# Nanobody mutations against a four helix bundle protein

The target is a four helix bundle protein from the FCB group.

Target sequence: MNKSDFIEVLKQRTKQLAIDVIHMYDKIQKTDATRIIGRQLIRSVTSTAANYRATCIARSQKEFFSKISIVVEEADETLFWLEILKEANFASSETIDPLINETLEILKIMSKARKNAGNN

Starting nanobody, numbered sequentially along the chain: EVQLLESGGGLVQPGGSLRLSCAASGFTILIGAMSWVRQAPGKGPEWVSGILAVFGVIYYADSVKGRFTISRDNSKNTLYLQMNSLRAEDTAVYYCARSSLGKVDSLDYIDYRGQGTLVTVSS

Folding the sequences together gives this model.
Amino acid sequence: MNKSDFIEVLKQRTKQLAIDVIHMYDKIQKTDATRIIGRQLIRSVTSTAANYRATCIARSQKEFFSKISIVVEEADETLFWLEILKEANFASSETIDPLINETLEILKIMSKARKNAGNN
Amino acid sequence: EVQLLESGGGLVQPGGSLRLSCAASGFTILIGAMSWVRQAPGKGPEWVSGILAVFGVIYYADSVKGRFTISRDNSKNTLYLQMNSLRAEDTAVYYCARSSLGKVDSLDYIDYRGQGTLVTVSS
Repeated sequence: MNKSDFIEVLKQRTKQLAIDVIHMYDKIQKTDATRIIGRQLIRSVTSTAANYRATCIARSQKEFFSKISIVVEEADETLFWLEILKEANFASSETIDPLINETLEILKIMSKARKNAGNN
Repeated sequence: EVQLLESGGGLVQPGGSLRLSCAASGFTILIGAMSWVRQAPGKGPEWVSGILAVFGVIYYADSVKGRFTISRDNSKNTLYLQMNSLRAEDTAVYYCARSSLGKVDSLDYIDYRGQGTLVTVSS
């Protein structure tokens, strides 16, 4: 294992979060509400991962800022839908809290990168 | 055109300090995957330190951790390597490098490097 490959590790973390959210959604009871929420959740969490990959190939600071801003927005939306599922009692805390916590951590990392790209 | 120009090398006694600079042009070091690489006489290149400034991420080779500090000044588009507690085995030509694909902890994918600056540590 390389000492560190922050970029590749973060690509894997965002991808794994998307996979974990999909698996969680497959296991919850399907109602009209969970289907609507789930559609939005899966869109935003997969978009977070896909747009992070696009950010990694940005060629300018302006392009990086534009792409990472999308990642931040999609991660924040992912957090919102997870919170809705939890607060509406569609998933137990044991099941959903790890996903909320990982989403928060990813959001913090991406927000820091956006700030650094926007201030210079 | 991408250019990297190292400076600050010289002769220093063991235990001494030097600060290397790398002036970059043609790209911003803020989003670049930047590193210091060294090559001792008769040996292959060795990765020393790397930085992903936009993420606030810094890495060091075990051989230099605690003694060397990588930093940058974004307004001058300049990368630095502060080298303290120098040892004879730190003698090398030091290169500033940029890597594609965000690789900051290996020699792989270096797409640009400077001409190097010689650091000699001897009594």

All structures here are computer models, and every effect on binding is predicted from them rather than measured.

## CDR3, CDR2 and the target's N-terminal end

Candidate 1, G102D in CDR3, is predicted to improve binding. The starting nanobody cannot be placed reliably on the target, whereas this one settles with Asp102 against target Ile7. The new carboxylate lies near target Glu8, a pairing of like charges that should be unfavorable. Replacing a flexible glycine may steady the loop enough to outweigh it. This candidate becomes the parent sequence, the baseline for further mutation and comparison.

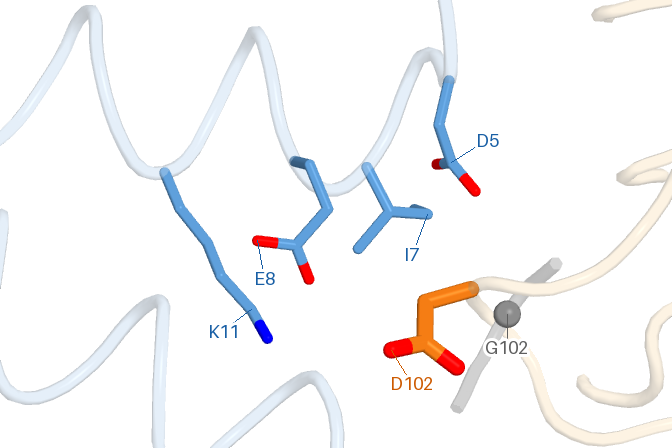
G102D beside target Asp5, Ile7, Glu8 and Lys11, with the old residue in gray, the new one in orange and target residues in blue. These views use one predicted model apiece and draw its polar contacts as dashes; a bond that most other predictions lack is treated as absent in the text.

Candidate 2, L52H/A53I in CDR2, is predicted to impair binding. In the parent sequence, Leu52 rests on target Phe6 and Ile7, and Ala53 grazes target Asn116. With both mutated, the nanobody has no dependable placement. A polar histidine may suit that hydrophobic patch poorly, or isoleucine may crowd position 53. Neither mutation is kept.

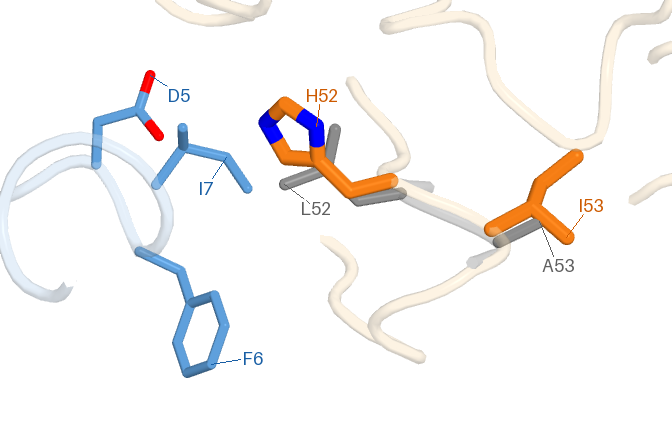
L52H/A53I with target Asp5, Phe6 and Ile7.

Candidate 3, K103N/D105L in CDR3, improves predicted binding. Binder Asp105 touches target Asn2 but sits near the like charge of target Asp5; Leu105 instead lies against Asp5, presumably relieving repulsion. Asn103 gives up the marginal contact of Lys103 with that same aspartate. Elsewhere, binder Leu101 gains packing on target Phe64 and a hydrogen bond between its backbone and that of target Cys56. Binder Arg98 now bonds to the backbone of target Arg59, while binder Leu30 leaves target Gln61. Both mutations carry forward, their separate contributions unknown.

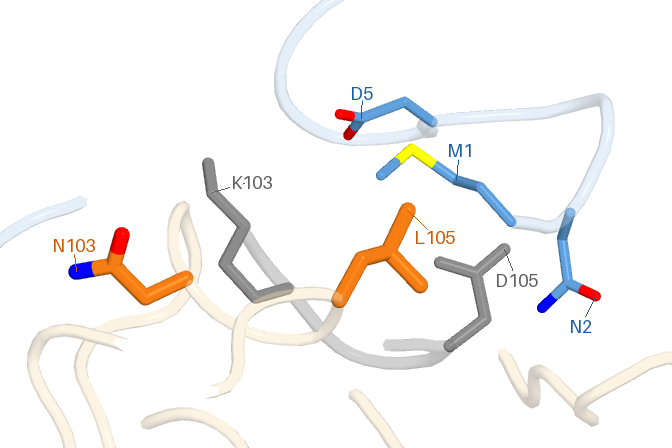
K103N/D105L near target Met1, Asn2 and Asp5.

## CDR3 at target Arg59 and Asp5

Candidate 4, D111Q, leaves predicted binding about the same. Binder Asp111 forms a salt bridge with target Arg59, whereas neutral Gln111 finds no lasting partner. The hydrogen bonds from binder Arg98 and Leu101 also disappear. The contacts do not explain why these losses cost so little. The parent sequence keeps Asp111.

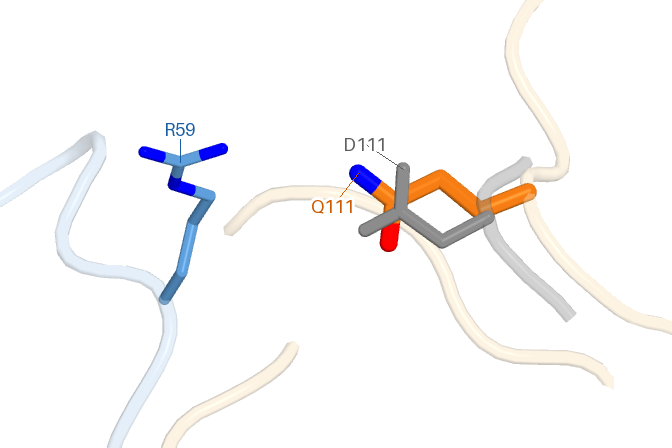
D111Q next to target Arg59.

Candidate 5, L105I, is predicted to impair binding. Binder Leu105 lies against target Asp5, but Ile105 makes no consistent contact. Because the two are isomers, shape is the likely cause: branching nearer the backbone may change how this part of the loop sits. Leu105 stays.

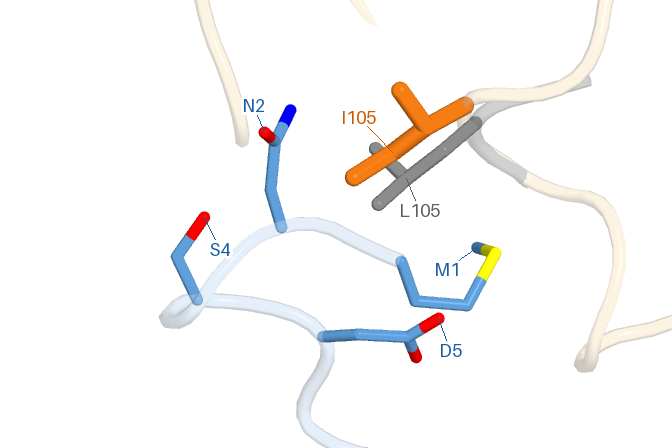
L105I with target Met1, Asn2, Ser4 and Asp5.

## CDR1 and CDR2 around target Asn116 and Phe6

With candidate 6, L30I in CDR1, predicted binding is essentially unchanged. Binder Leu30 only brushes target Asn116 and Asn120, while Ile30 sits more firmly on Asn116. Hydrocarbon contact with a polar amide may be worth little, and the mutation is not adopted here.

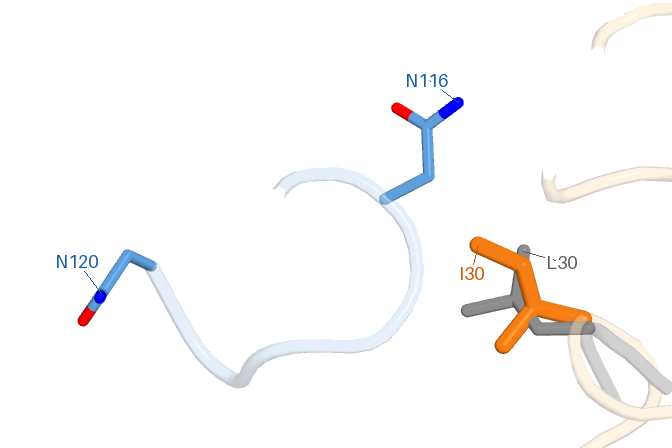
L30I beside target Asn116 and Asn120.

Candidate 7, V57M in CDR2, is predicted to impair binding. Both side chains contact target Phe6, but with methionine the nanobody shifts. Binder Leu52 loses target Phe6, binder Leu101 loses target Ile7, and binder Arg98 loses its hydrogen bond to target Arg59. Binder Tyr59 gains contact with target Lys3. The longer side chain seems to hold its own contact at the expense of others, so Val57 remains.

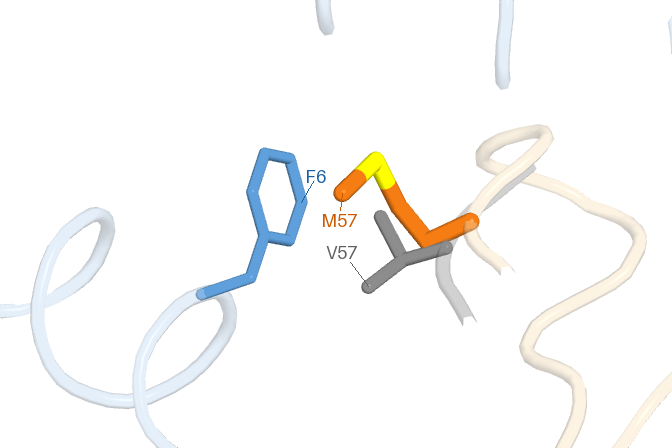
V57M against target Phe6.

For candidate 8, L30T/A53T/V57A, the prediction is severely impaired binding. In the parent sequence, Leu30 and Ala53 lightly touch target Asn116, and Val57 leans on target Phe6; the candidate has no reliable binding position. Trimming Val57 may leave Phe6 poorly covered, though either threonine could contribute. All three mutations are dropped.

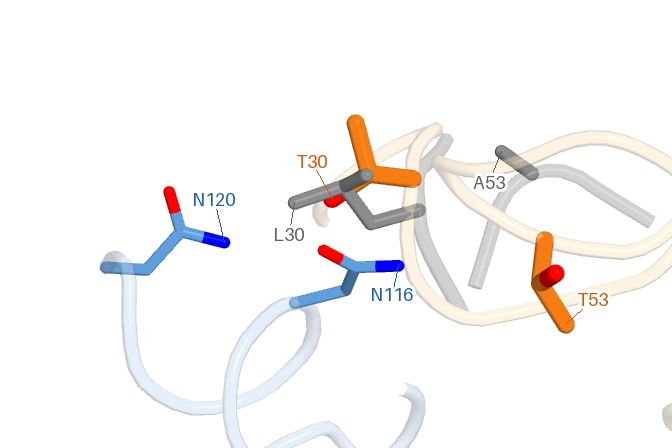
L30T/A53T overlaid on the parent's pose, near target Asn116 and Asn120.

Candidate 9, F55T/Y59L in CDR2, is predicted to impair binding greatly. Binder Phe55 sits among target Phe6, Ile7, Ile109 and Ala113, a hydrophobic patch drawn from both ends of the chain. Binder Tyr59 contacts target Asn2 and Asp5 and hydrogen-bonds to the Phe6 backbone. Threonine is too small to replace a phenyl ring, and leucine has no hydroxyl. Either loss could explain why no trustworthy pose emerges. The parent sequence stands.

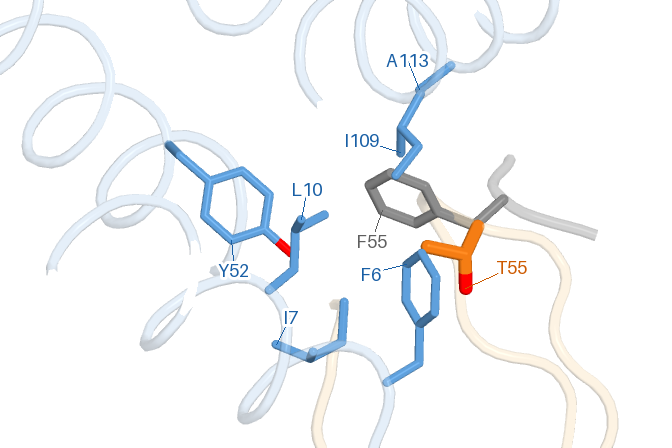
F55T overlaid on the parent's pose, among target Phe6, Ile7, Leu10, Tyr52, Ile109 and Ala113.

## The target's C-terminal helix and Phe64

Candidate 10, G56E in CDR2, is predicted to improve binding. Binder Gly56 has no stable contact. Glu56 lies along target Lys112, forms a salt bridge with it and hydrogen-bonds to target Asn116. A long acidic side chain appears well matched to these polar neighbors of the hydrophobic patch. G56E joins the parent sequence.

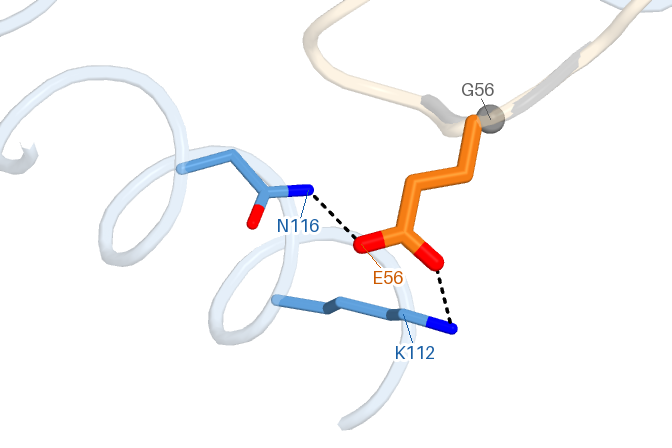
G56E with target Lys112 and Asn116.

Candidate 11, L30I/I31V, makes no appreciable difference to predicted binding. Binder Leu30, which now rests on target Ala117, gives way to an isoleucine that skims target Asn116. Val31 keeps the contacts of Ile31 with target Gln61 and Phe64 but loses Ser60. Binder Thr28 gains a hydrogen bond to target Gln61, and binder Phe55 reaches target Leu10. Gains and losses may cancel, and the pair is set aside.

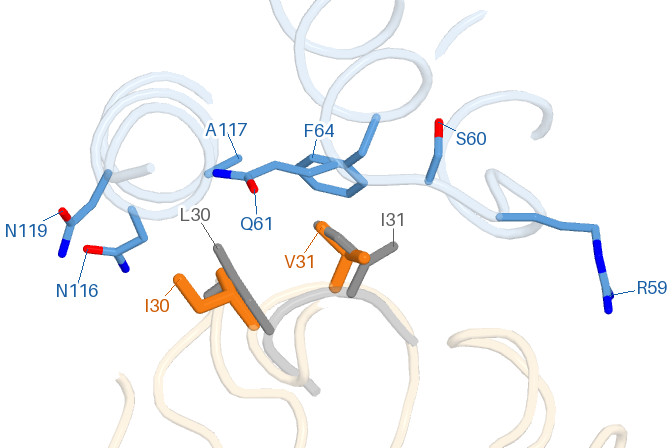
L30I/I31V near target Ser60, Gln61, Phe64, Asn116 and Ala117.

Candidate 12, V54Q in CDR2, impairs predicted binding. Gln54 preserves valine's contact with target Phe64 and its backbone hydrogen bond to target Asn116, but loses target Ala117. Binder Arg98 is no longer close to the like charge of target Arg59, yet this does not compensate. The site probably prefers a compact nonpolar side chain, and Val54 is retained.

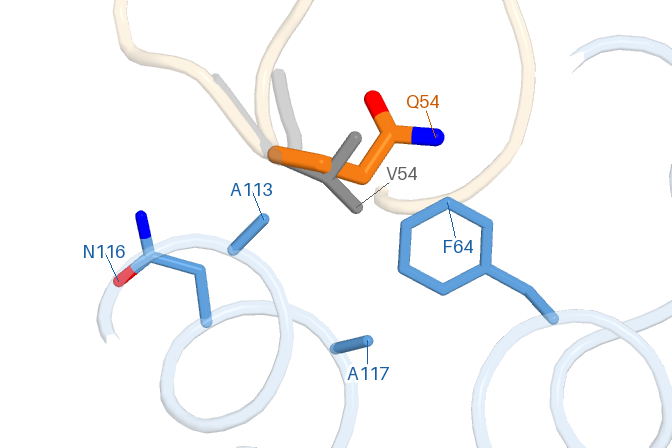
V54Q among target Phe64, Ala113, Asn116 and Ala117.

Candidate 13, F55L/V57A/D111T, is predicted to impair binding sharply. It shrinks two binder side chains that cover target Phe6 and removes the charge that pairs with target Arg59, and the nanobody can no longer be positioned with confidence. Since D111Q is tolerated in candidate 4, suspicion falls on the lost hydrophobic bulk, although no mutation is isolated. None is kept.

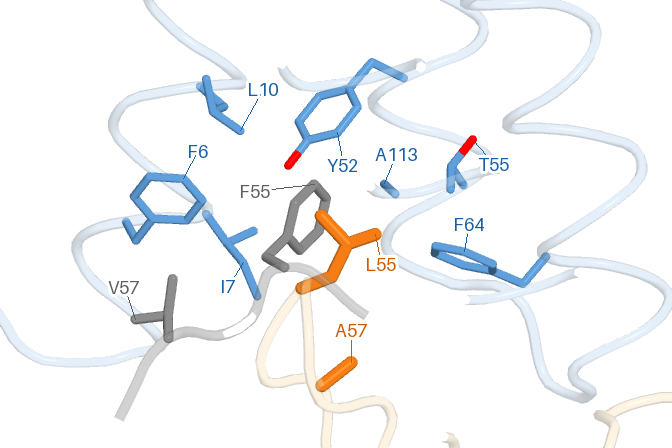
F55L/V57A with target Phe6, Ile7, Leu10, Phe64 and Ala113.

## CDR1 and CDR3 at the target's Arg59 loop

Candidate 14, I31V/S100T/Y109A, is predicted to improve binding. Binder Ser100 only grazes target Cys56 and Arg59, while Thr100, with its extra methyl group, fits against target Ile57 and Arg59. Binder Val31 keeps the contacts of Ile31 with target Ser60, Gln61 and Phe64, and binder position 109 has no regular contact before or after. Binder Phe55 also gains target Leu10. Threonine offers a plausible explanation, but the result belongs to all three mutations, which enter the parent sequence together.

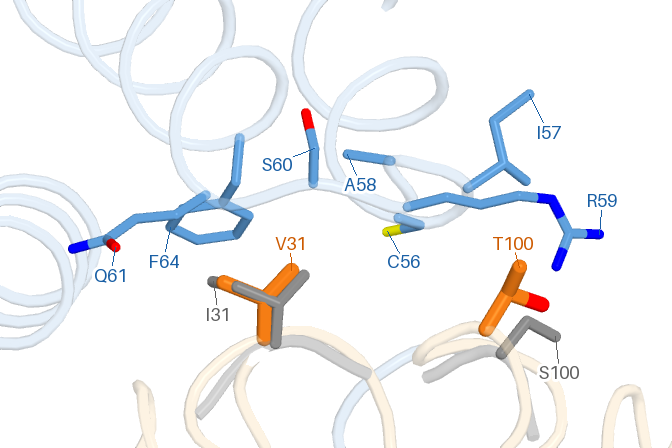
I31V/S100T beside target Cys56, Ile57, Arg59, Ser60, Gln61 and Phe64.

With candidate 15, L30I/G32F, predicted binding improves. Binder Gly32 has no persistent contact, whereas Phe32 lies against target Arg59, and aromatic rings generally pair well with arginine. Binder position 30 moves from target Ala117 to Asn116, binder Val31 trades target Ser60 for Ala117, and binder Thr28 hydrogen-bonds to target Gln61. Binder Phe55 loses target Leu10, and binder Arg98 loses its hydrogen bond. The neutral result for L30I in an earlier background points toward Phe32, without proving it. Both carry forward.

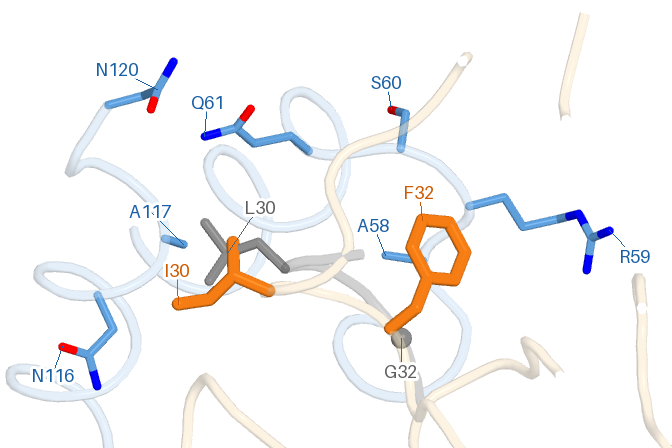
L30I/G32F with target Arg59, Gln61, Asn116 and Ala117.

## CDR3 beside target Ser4 and Asp5

Candidate 16, N103K/L105H, is predicted to improve binding. Binder position 103 returns to lysine and still makes no sustained contact. His105 only brushes target Ser4 and Asp5, where Leu105 sits against Asp5. Added positive charge might suit this acidic spot, but the contacts do not account for the gain. Both mutations are kept.

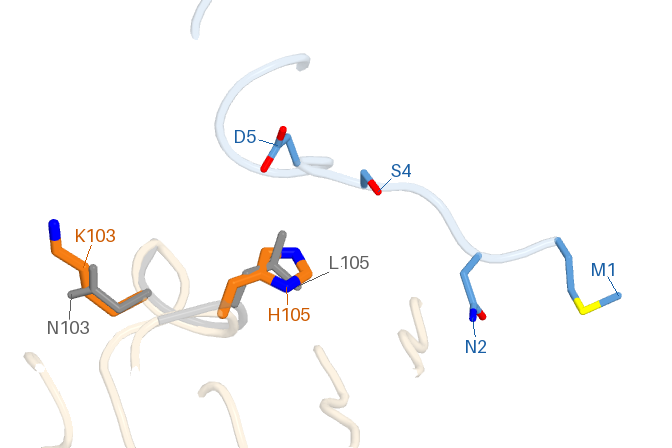
N103K/L105H near target Met1, Asn2, Ser4 and Asp5.

## The whole interface

Candidate 16 is the best design overall, with a confidently modelled interface and far better predicted binding than the start. It carries L30I/I31V/G32F/G56E/S100T/G102D/D105H/Y109A.

Final sequence: EVQLLESGGGLVQPGGSLRLSCAASGFTIIVFAMSWVRQAPGKGPEWVSGILAVFEVIYYADSVKGRFTISRDNSKNTLYLQMNSLRAEDTAVYYCARSTLDKVHSLDAIDYRGQGTLVTVSS

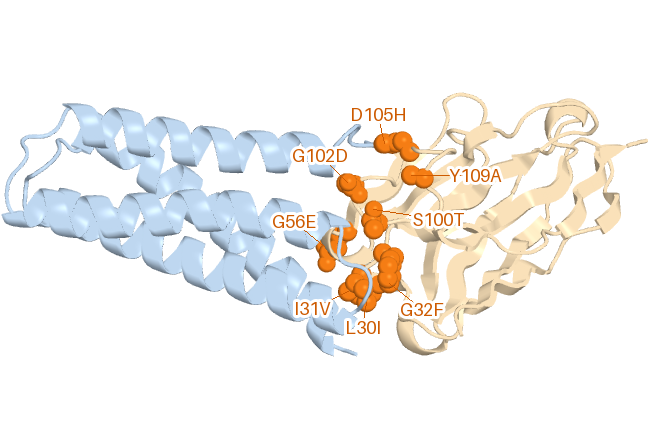
The final complex, with the target in pale blue, the binder in pale orange and side chains that differ from the start as orange spheres.

The predictions favor a hydrophobic center. Binder Leu52, Phe55 and Val57 cover target Phe6, binder Tyr59 bonds to its backbone, and binder Val31, Val54 and Leu101 gather on target Phe64. Compact valines do better than the longer replacements tried at binder positions 54 and 57. The case for leucine at 52 and aromatic rings at 55 and 59 rests on combined mutations.

Around that center, the predictions favor acids facing the target's lysines: binder Glu56 with Lys112 and, in the final model, binder Asp102 with Lys11. The backbones of binder Leu101 and Asp102 bond to that of target Cys56. Target Arg59 is met by an aromatic ring at binder position 32 and threonine at 100, while its salbridge to binder Asp111 appears dispensable. The models argue against shrinking the side chains over target Phe6, putting polar residues into the hydrophobic center and, less certainly, placing an acid at binder position 105 beside target Asp5.